# Side-chain substitutions in a minibinder against a Tox-REase-5 domain-containing protein

A strand tyrosine, met by both a lysine and a tyrosine of the binder, is the landmark of the site on this target, a Tox-REase-5 domain-containing protein from Cyanophyceae. The 88-residue minibinder faces the site mainly with helices 3 and 4 and the loop between them. All structures and binding effects described here are predicted by models, and none is an experimental measurement.

Target sequence: MFNNIGDCIMIGQLFTTGIGIYQMYPGDDNKWIAQVDFEDESHAQLGGVKGTLATKYGDNLLESVKTVKQDAQNLGIRMLTLPDTKFKLYVKRLFVDKTEVWKQIEGVAQELDLEVVSCLPE

Starting binder: SGIEKLIKSLEALLEYVKKVREKDPEIEKMIEKAKKQVEEHIDNPDVKFIAMNQLKVMEKAYKYGQIDILIEVIENSINTLKVILAAQ

Backbone model:
């Protein structure tokens, strides 16, 4: 019994600042992973710990981002924003860097009131 | 515990994927074994939900040959389970 309570409490203490997206492979603009990552500040002294609480593969970026956000909220993760900032949409991988892909990403960000942050190499 | 067994299975999967670094039917078998371990040995419904979704994404990354994504998802999954385990 105590383990179930401990698991719920620990999950609910985690924070996230955004949602990461990955394009799954070249030439397929609609195969995406969306995920909510966390960083556990209680372990920062040991070099920090990063993990993924909610993740979703899908062929509709907007629905994947909405789903993974809802899953994280259902798990009790806190959606942390700093004053005067928006929750982030982190673009972690694109195989095809073209205008149509960025229009799709920006459309999702606008609909969900997210700030697009490019984490792409280069 | 069931979480510890799953962590060990995922660590073995990570080691194997890093060794072969390409599609290999054994990877799919190891992911399927991990799914069974979650269903059989993880009682906490939140932990079960987290783990199953992670494994589904691993399966898709494997299917599409995205080995670098597969490695990252496995590493993040292990870290997540270790944090959960430490809370117990």
């Amino acid at each position: 019994m105590f383990n179930n309570i401990g698991d719920c409490i620990m999950i609910g203490q985690l924070f996230t600042t955004g949602i990461g997206i990955y394009q799954m492979y070249p030439g397929d603009d609609n195969k995406w992973i969306a995920q909510v990552d966390f960083e556990d500040e209680s372990h920062a002294q040991l070099g920090g710990v990063k993990g993924t609480l909610a993740t979703k593969y899908g062929d509709n970026l907007l629905e994947s981002v909405k789903t993974v956000k809802q899953d994280a909220q259902n798990l009790g993760i806190r959606m942390l924003t700093l004053p005067d900032t928006k929750f982030k949409l982190y673009v972690k991988r694109l195989f095809v860097d073209k205008t149509e892909v960025w229009k799709q990403i920006e459309g999702v960000a606008q609909e969900l009131d997210l700030e697009v942050v490019s984490c792409l190499p280069e | 515990s069931g979480i510890e067994k799953l962590i060990k299975s995922l660590e073995a999967l990570l080691e194997y994927v890093k060794k072969v670094r390409e599609k290999d039917p054994e990877i799919e078998k190891m992911i399927e074994k991990a799914k069974k371990q979650v269903e059989e040995h993880i009682d906490n419904p939140d932990v079960k939900f987290i783990a199953m979704n992670q494994l589904k994404v691993m399966e898709k990354a494997y299917k599409y040959g995205q080995i670098d994504i597969l490695i990252e998802v496995i590493e993040n999954s292990i870290n997540t389970l270790k944090v959960i385990l430490a809370a117990q």

Each mutant is built on and compared with the reference, the best design up to that point. Substitutions are always in the binder.

## 1. Lys60→Ile and Asp68→Thr

Lys60, in helix 3, packs against target Tyr57, while Asp68, in helix 4, forms a salt bridge with target Arg93. With Lys60→Ile and Asp68→Thr, the modelled interface is essentially unchanged in quality, and the starting design remains the reference.

Ile60 still rests on the tyrosine, but Thr68 has no lasting partner. The lost salt bridge may be dispensable, or offset by a new one between binder Asp46 and target Arg78.

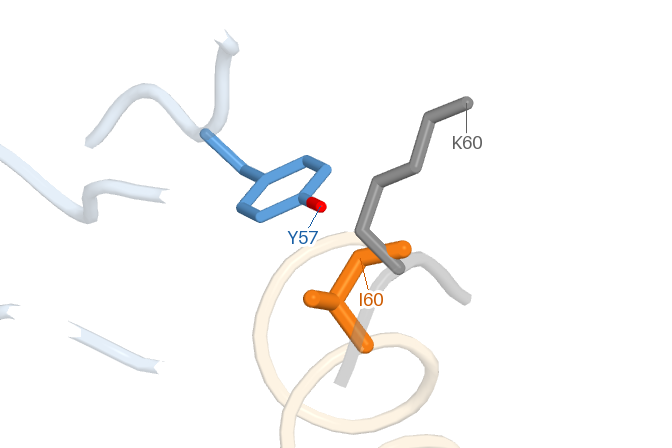
Lys60→Ile beside target Tyr57, with the old side chain in gray, the new one in orange and the target in blue. These views use one predicted model apiece and draw its polar contacts as dashes; the description keeps to bonds found in a majority of the models.

## 2. Glu72→Arg and Val83→Met

Both positions lie in helix 4, where Glu72 packs against and hydrogen-bonds to target Tyr22, and Val83 touches target Phe38 and Val49. The mutant is disfavored by the calculation and is set aside.

No reliable binding pose emerges. Arginine reverses a charge and cannot accept a hydrogen bond as glutamate does, while methionine may be too long for the valine's place. Either could be responsible.

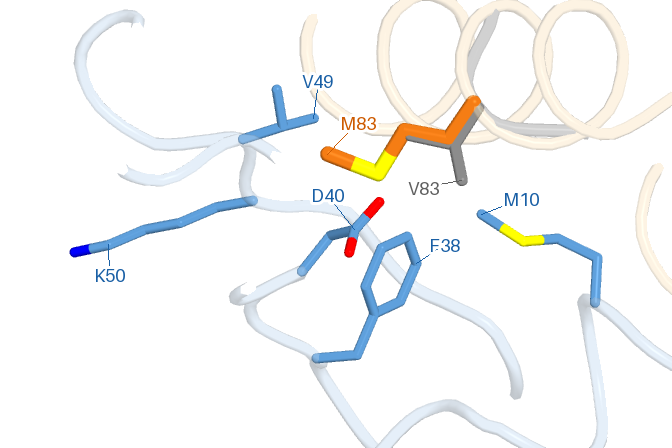
Val83→Met, overlaid on the reference pose, with target Met10, Phe38, Asp40, Val49 and Lys50.

## 3. Ile69→Val and Gln88→Arg

Ile69, in helix 4, lies against target Met24 and Arg93, whereas the terminal Gln88 has no persistent contact. The calculation is indifferent to this pair, so the reference stays.

Val69 keeps Arg93 but no longer reaches Met24, and Arg88 finds no partner. The extra methyl group of isoleucine appears to contribute little.

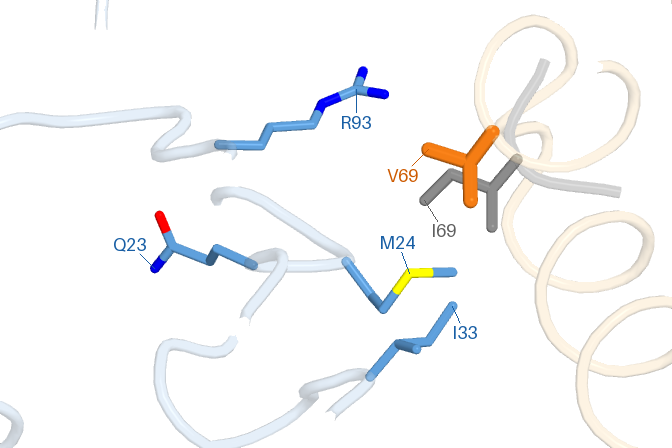
Ile69→Val among target Gln23, Met24, Ile33 and Arg93.

## 4. Ala61→Glu and Tyr64→Gln

In helix 3, Ala61 only grazes target Met24. Tyr64 packs against target Tyr25 and Tyr57 and hydrogen-bonds to the latter. This mutant is a poorer predicted binder and is dropped.

Its position on the target is uncertain. Glutamine can hydrogen-bond but offers no ring to the tyrosines, and Glu61 may force a charge against the nonpolar methionine.

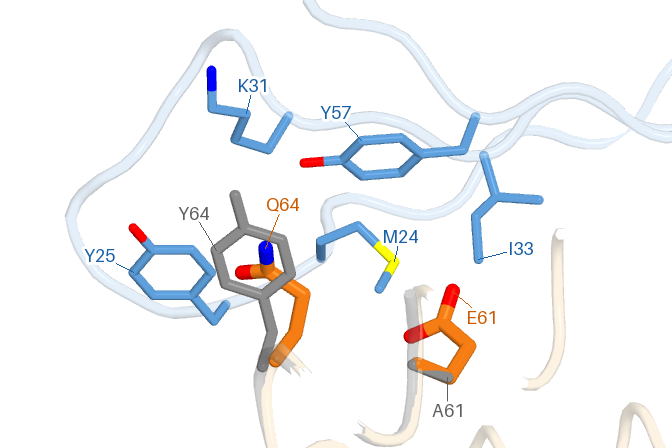
Tyr64→Gln and Ala61→Glu, overlaid on the reference pose, with target Met24, Tyr25, Lys31, Ile33 and Tyr57.

## 5. Asp46→Glu and Val57→Ala

Asp46 touches target Leu75, and Val57, further along helix 3, sits on target Ile33 and Thr55. The modelled interface deteriorates, and neither substitution is kept.

The model settles on no dependable arrangement. Alanine may leave a gap over the target's strands, although the longer acid at position 46 could also contribute.

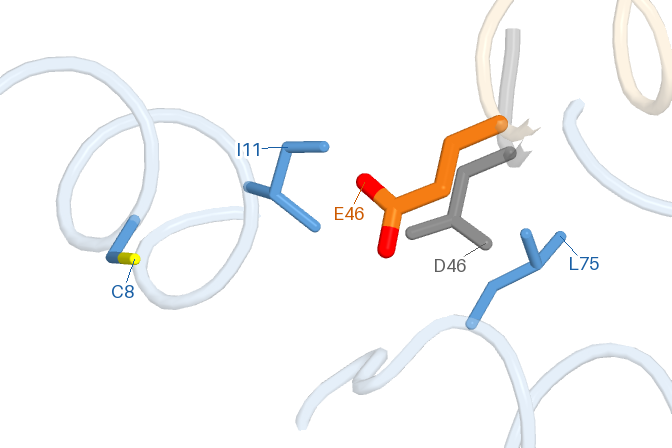
Asp46→Glu near target Cys8, Ile11 and Leu75.

## 6. Ile50→Phe and Lys60→Phe

These helix 3 substitutions replace Ile50, which contacts target Leu75, and Lys60, which contacts target Tyr57. The mutant is about as good a predicted binder as the reference, which is retained.

Phe50 adds target Leu53, and Phe60 spreads onto target Met24, Lys31 and Ile33. The binder shifts, however, gaining hydrogen bonds to target Thr55 while its Tyr64 leaves target Tyr57 and its Val57 leaves target Ile33. The rings seem to trade one set of contacts for another.

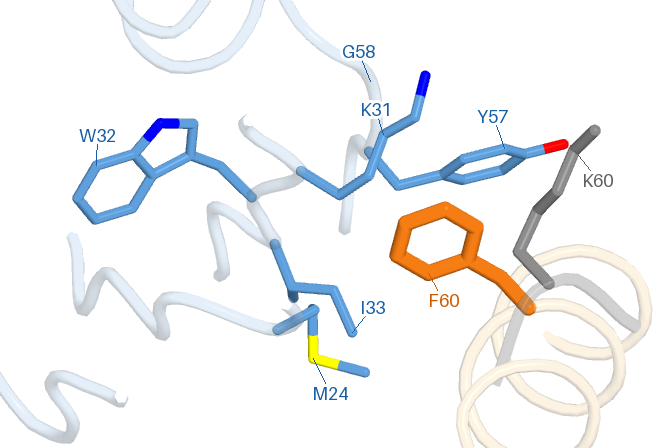
Lys60→Phe with target Met24, Lys31, Trp32, Ile33, Tyr57 and Gly58.

## 7. Val57→Ile and Val83→Ile

Val57 rests on target Ile33 and Thr55, and Val83 on target Phe38 and Val49. Each gains one carbon. The calculation disfavors the mutant, leaving the reference in place.

No trustworthy pose is obtained. That such modest additions are penalized suggests a close fit at one or both positions.

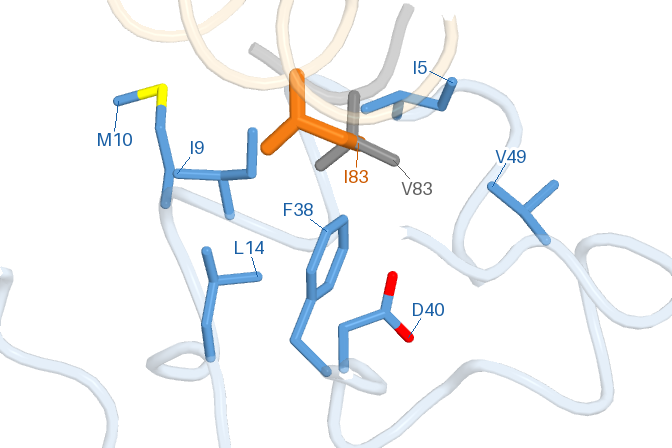
Val83→Ile with target Ile5, Ile9, Met10, Leu14, Phe38, Asp40 and Val49.

## 8. Asn44→Phe and Val57→Leu

The loop residue Asn44 hydrogen-bonds to target Asp7, while Val57 covers target Ile33 and Thr55. The result is a poorer predicted binder, which is not carried forward.

The binding mode is again unresolved. Phenylalanine cannot make the hydrogen bond, and leucine changes the size and branching at position 57. Smaller and larger residues have now both fared badly there, which suggests a specific fit for valine, though each came with a second substitution.

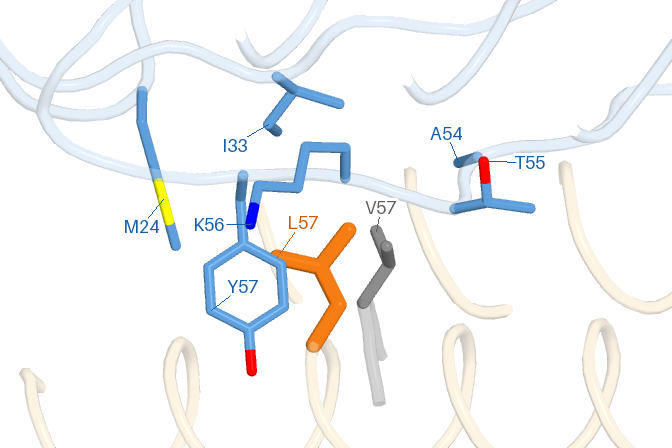
Val57→Leu with target Met24, Ile33, Ala54, Thr55, Lys56 and Tyr57.

## 9. Lys60→Glu and Asn76→Lys

Lys60 lies on target Tyr57. Asn76, in helix 4, packs against target Gly51 and hydrogen-bonds to target Thr52. The mutant is favored by the calculation and becomes the reference.

Lys76 reaches target Asp37 and forms a salt bridge, despite the like charge of target Lys92 nearby. Glu60 keeps the tyrosine contact. Elsewhere, binder Asp46 pairs with target Arg78 and binder Val83 touches target Asp40. The bridge to Asp37 is a plausible source of the gain, but neither substitution is tested alone.

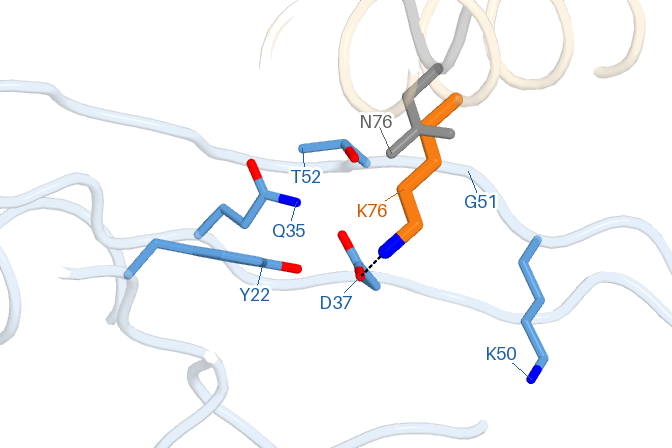
Asn76→Lys with target Tyr22, Gln35, Asp37, Lys50, Gly51 and Thr52.

## 10. Phe49→Pro and Tyr64→Ile

In helix 3 of the new reference, Phe49 packs against target Asp71 and Leu75. Tyr64 contacts target Tyr25, Lys31 and Tyr57, hydrogen-bonding to the last. The modelled interface deteriorates sharply, and the mutant is discarded.

It cannot be placed with confidence. Proline lacks the backbone NH that a helix uses and may distort it, while isoleucine supplies neither a ring nor a polar group.

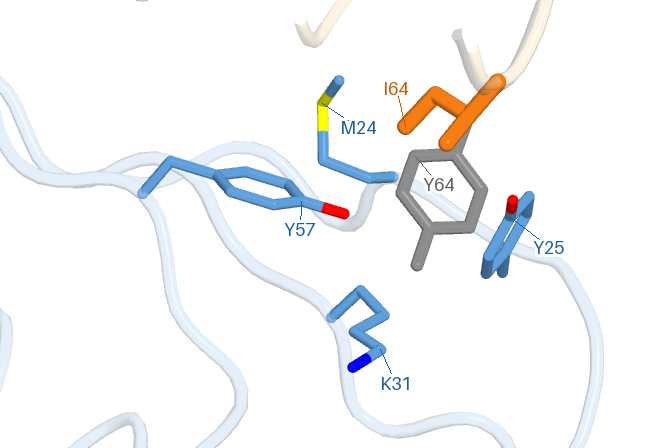
Tyr64→Ile with target Met24, Tyr25, Lys31 and Tyr57.

## 11. Asp68→Ile and Glu72→Phe

Two acids of helix 4 become hydrophobic: Asp68, paired with target Arg93, and Glu72, which touches and hydrogen-bonds to target Tyr22. The calculation strongly disfavors the mutant, so both acids stay.

No convincing pose is found, and neither new side chain can make the former polar interaction. Since threonine is tolerated at position 68 in mutant 1, suspicion falls more on Glu72→Phe, without proof.

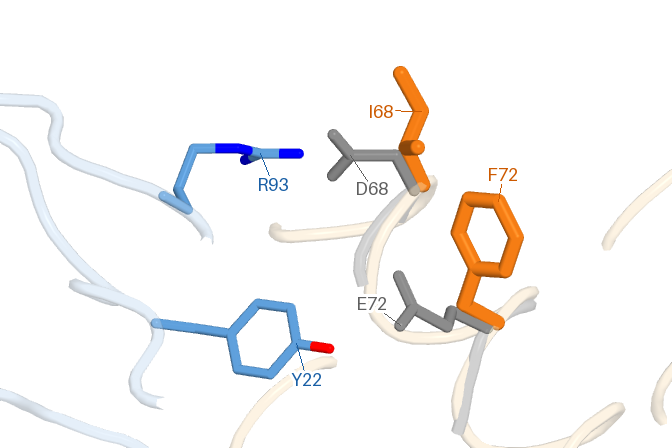
Glu72→Phe and Asp68→Ile, overlaid on the reference pose, with target Tyr22 and Arg93.

## 12. Tyr64→His and Gln66→Glu

Tyr64 sits against target Tyr25, Lys31 and Tyr57, with a hydrogen bond to Tyr57. Gln66, in the adjoining loop, touches target Met24 and Phe95 and hydrogen-bonds to the Met24 backbone. This mutant is a far better predicted binder and takes over as the reference.

His64 packs against target Met24, Lys31 and Tyr57 and keeps the hydrogen bond to Tyr57. Both new residues hydrogen-bond to the backbone of target Tyr25. Glu66 also lies against target Met24, Tyr25 and Phe95 and forms a salt bridge with target Arg93, while binder Asp68 loses its bridge and binder Glu72 its packing on target Tyr22. A compact polar ring and a well-placed acid probably suit this loop-rich patch, though their shares cannot be separated.

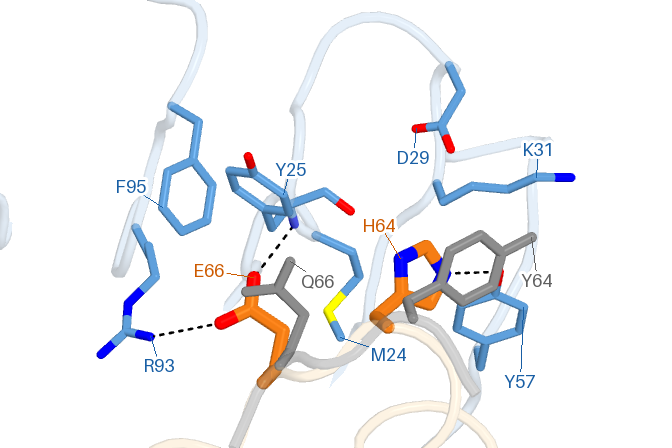
Tyr64→His and Gln66→Glu with target Met24, Tyr25, Asp29, Lys31, Tyr57, Arg93 and Phe95.

## 13. Phe49→Lys and Ser77→Thr

Phe49 covers target Asp71 and Leu75, whereas Ser77, in helix 4, has no regular partner. The mutant is disfavored by the calculation and is not adopted.

Lys49 forms a salt bridge with Asp71 but gives up Leu75, and Thr77 stays unengaged. Binder Ile50 gains contacts, but His64 loses target Lys31 and its bond to the Tyr25 backbone. An exposed ion pair may be poor compensation for aromatic packing and these more distant losses.

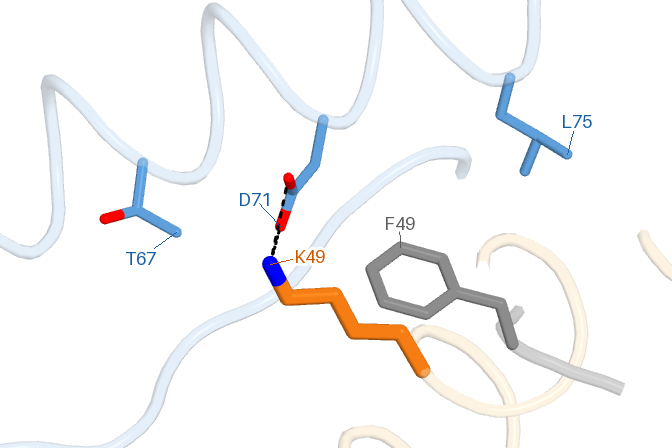
Phe49→Lys with target Thr67, Asp71 and Leu75.

## 14. Val73→Met and Ile84→Leu

In helix 4, Val73 scarcely reaches target Gln35, and Ile84 touches target Met79. The modelled interface improves, and both substitutions enter the reference.

Met73 now packs against Gln35, Leu84 has no stable contact, and binder Asp68 regains its salt bridge with target Arg93. The long, flexible methionine probably fills space that valine leaves empty, although an indirect effect of Leu84 cannot be excluded.

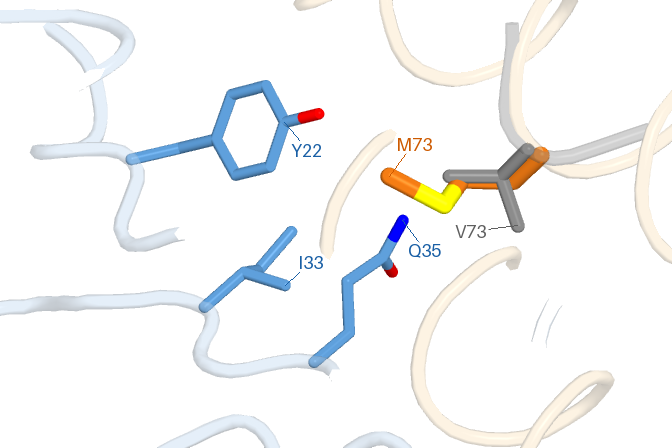
Val73→Met with target Tyr22, Ile33 and Gln35.

## 15. His64→Ile and Lys76→Val

His64 touches target Met24, Lys31 and Tyr57 and hydrogen-bonds to Tyr57 and the Tyr25 backbone. Lys76 lies on target Gly51 and pairs with target Asp37. The mutant is a poorer predicted binder, so the reference stands.

The binder moves, with Ile64 resting on target Met24 and Tyr57, and Val76 on target Gly51 and Thr52. The hydrogen bonds and salt bridge of the old residues are gone, as is the bridge from binder Asp68 to target Arg93. Nonpolar packing apparently cannot replace them.

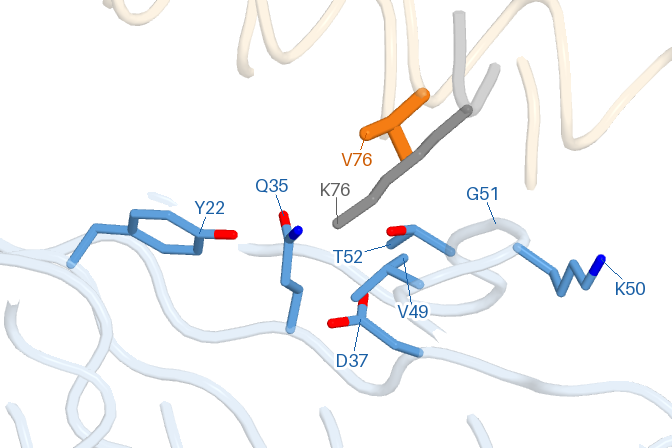
Lys76→Val with target Tyr22, Gln35, Asp37, Val49, Lys50, Gly51 and Thr52.

## 16. Val57→Ile and Glu66→Tyr

Val57 contacts target Ile33, Thr55 and Lys56. Glu66 packs against target Tyr25 and Phe95, hydrogen-bonds to the Tyr25 backbone and pairs with target Arg93. The calculation disfavors this mutant by a wide margin, and it is rejected.

In a shifted pose, Ile57 lies on target Thr55 and Tyr57, and Tyr66 on target Tyr25 and Pro26. Binder Glu72 picks up target Arg93, but His64 loses target Met24, Lys31 and its backbone hydrogen bond. Removing the loop's acid and enlarging the valine may both upset the fit.

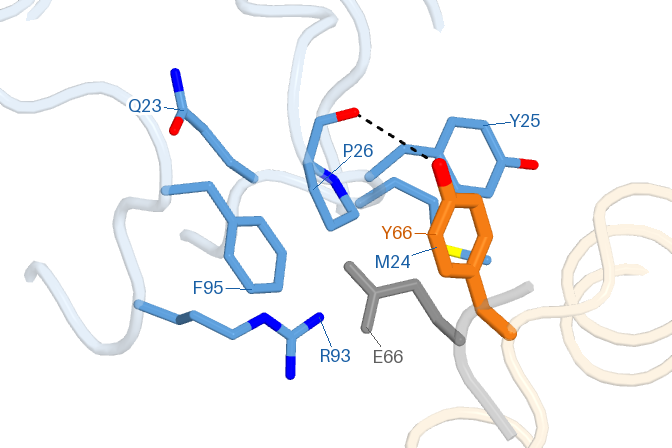
Glu66→Tyr with target Gln23, Met24, Tyr25, Pro26, Arg93 and Phe95.

## What the target asks of a binder

The best design is mutant 14, which carries Lys60→Glu, Tyr64→His, Gln66→Glu, Val73→Met, Asn76→Lys and Ile84→Leu. It is a far better predicted binder than the starting design, and its interface is modelled with confidence.

Final binder: SGIEKLIKSLEALLEYVKKVREKDPEIEKMIEKAKKQVEEHIDNPDVKFIAMNQLKVMEEAYKHGEIDILIEMIEKSINTLKVLLAAQ

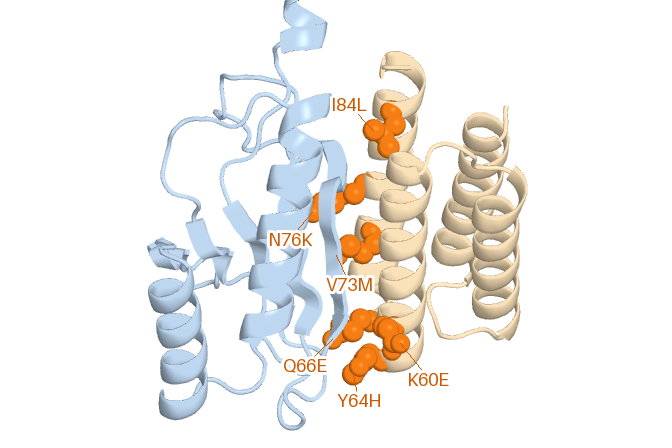
The final complex, with the target in pale blue, the binder in pale orange and the side chains that differ from the start as orange spheres.

Because the substitutions come in pairs, preferences at single positions are inferences. Around target Tyr25, Tyr57 and Arg93, the predictions favor a hydrogen-bonding ring at binder position 64 and an acid at 66, with histidine and glutamate the best combination seen. Along helix 4, they favor Glu72 at target Tyr22, the reach of Met73 toward target Gln35, and Lys76 opposite target Asp37.

The preferred nonpolar contacts are valine at 57 over target Ile33 and Thr55, valine at 83 against target Phe38, and phenylalanine at 49 on the helix bearing target Asp71 and Leu75. Binder Gln54, Asn79 and Thr80 hydrogen-bond to the backbone of target Lys50 or Thr52 but are never varied. Positions 50, 60, 68 and 69 appear more permissive.

The predictions argue against resizing Val57 or Val83, placing proline or lysine at 49, reversing the charge at 72, and exchanging the polar side chains at 64, 66, 72 or 76 for more hydrophobic ones.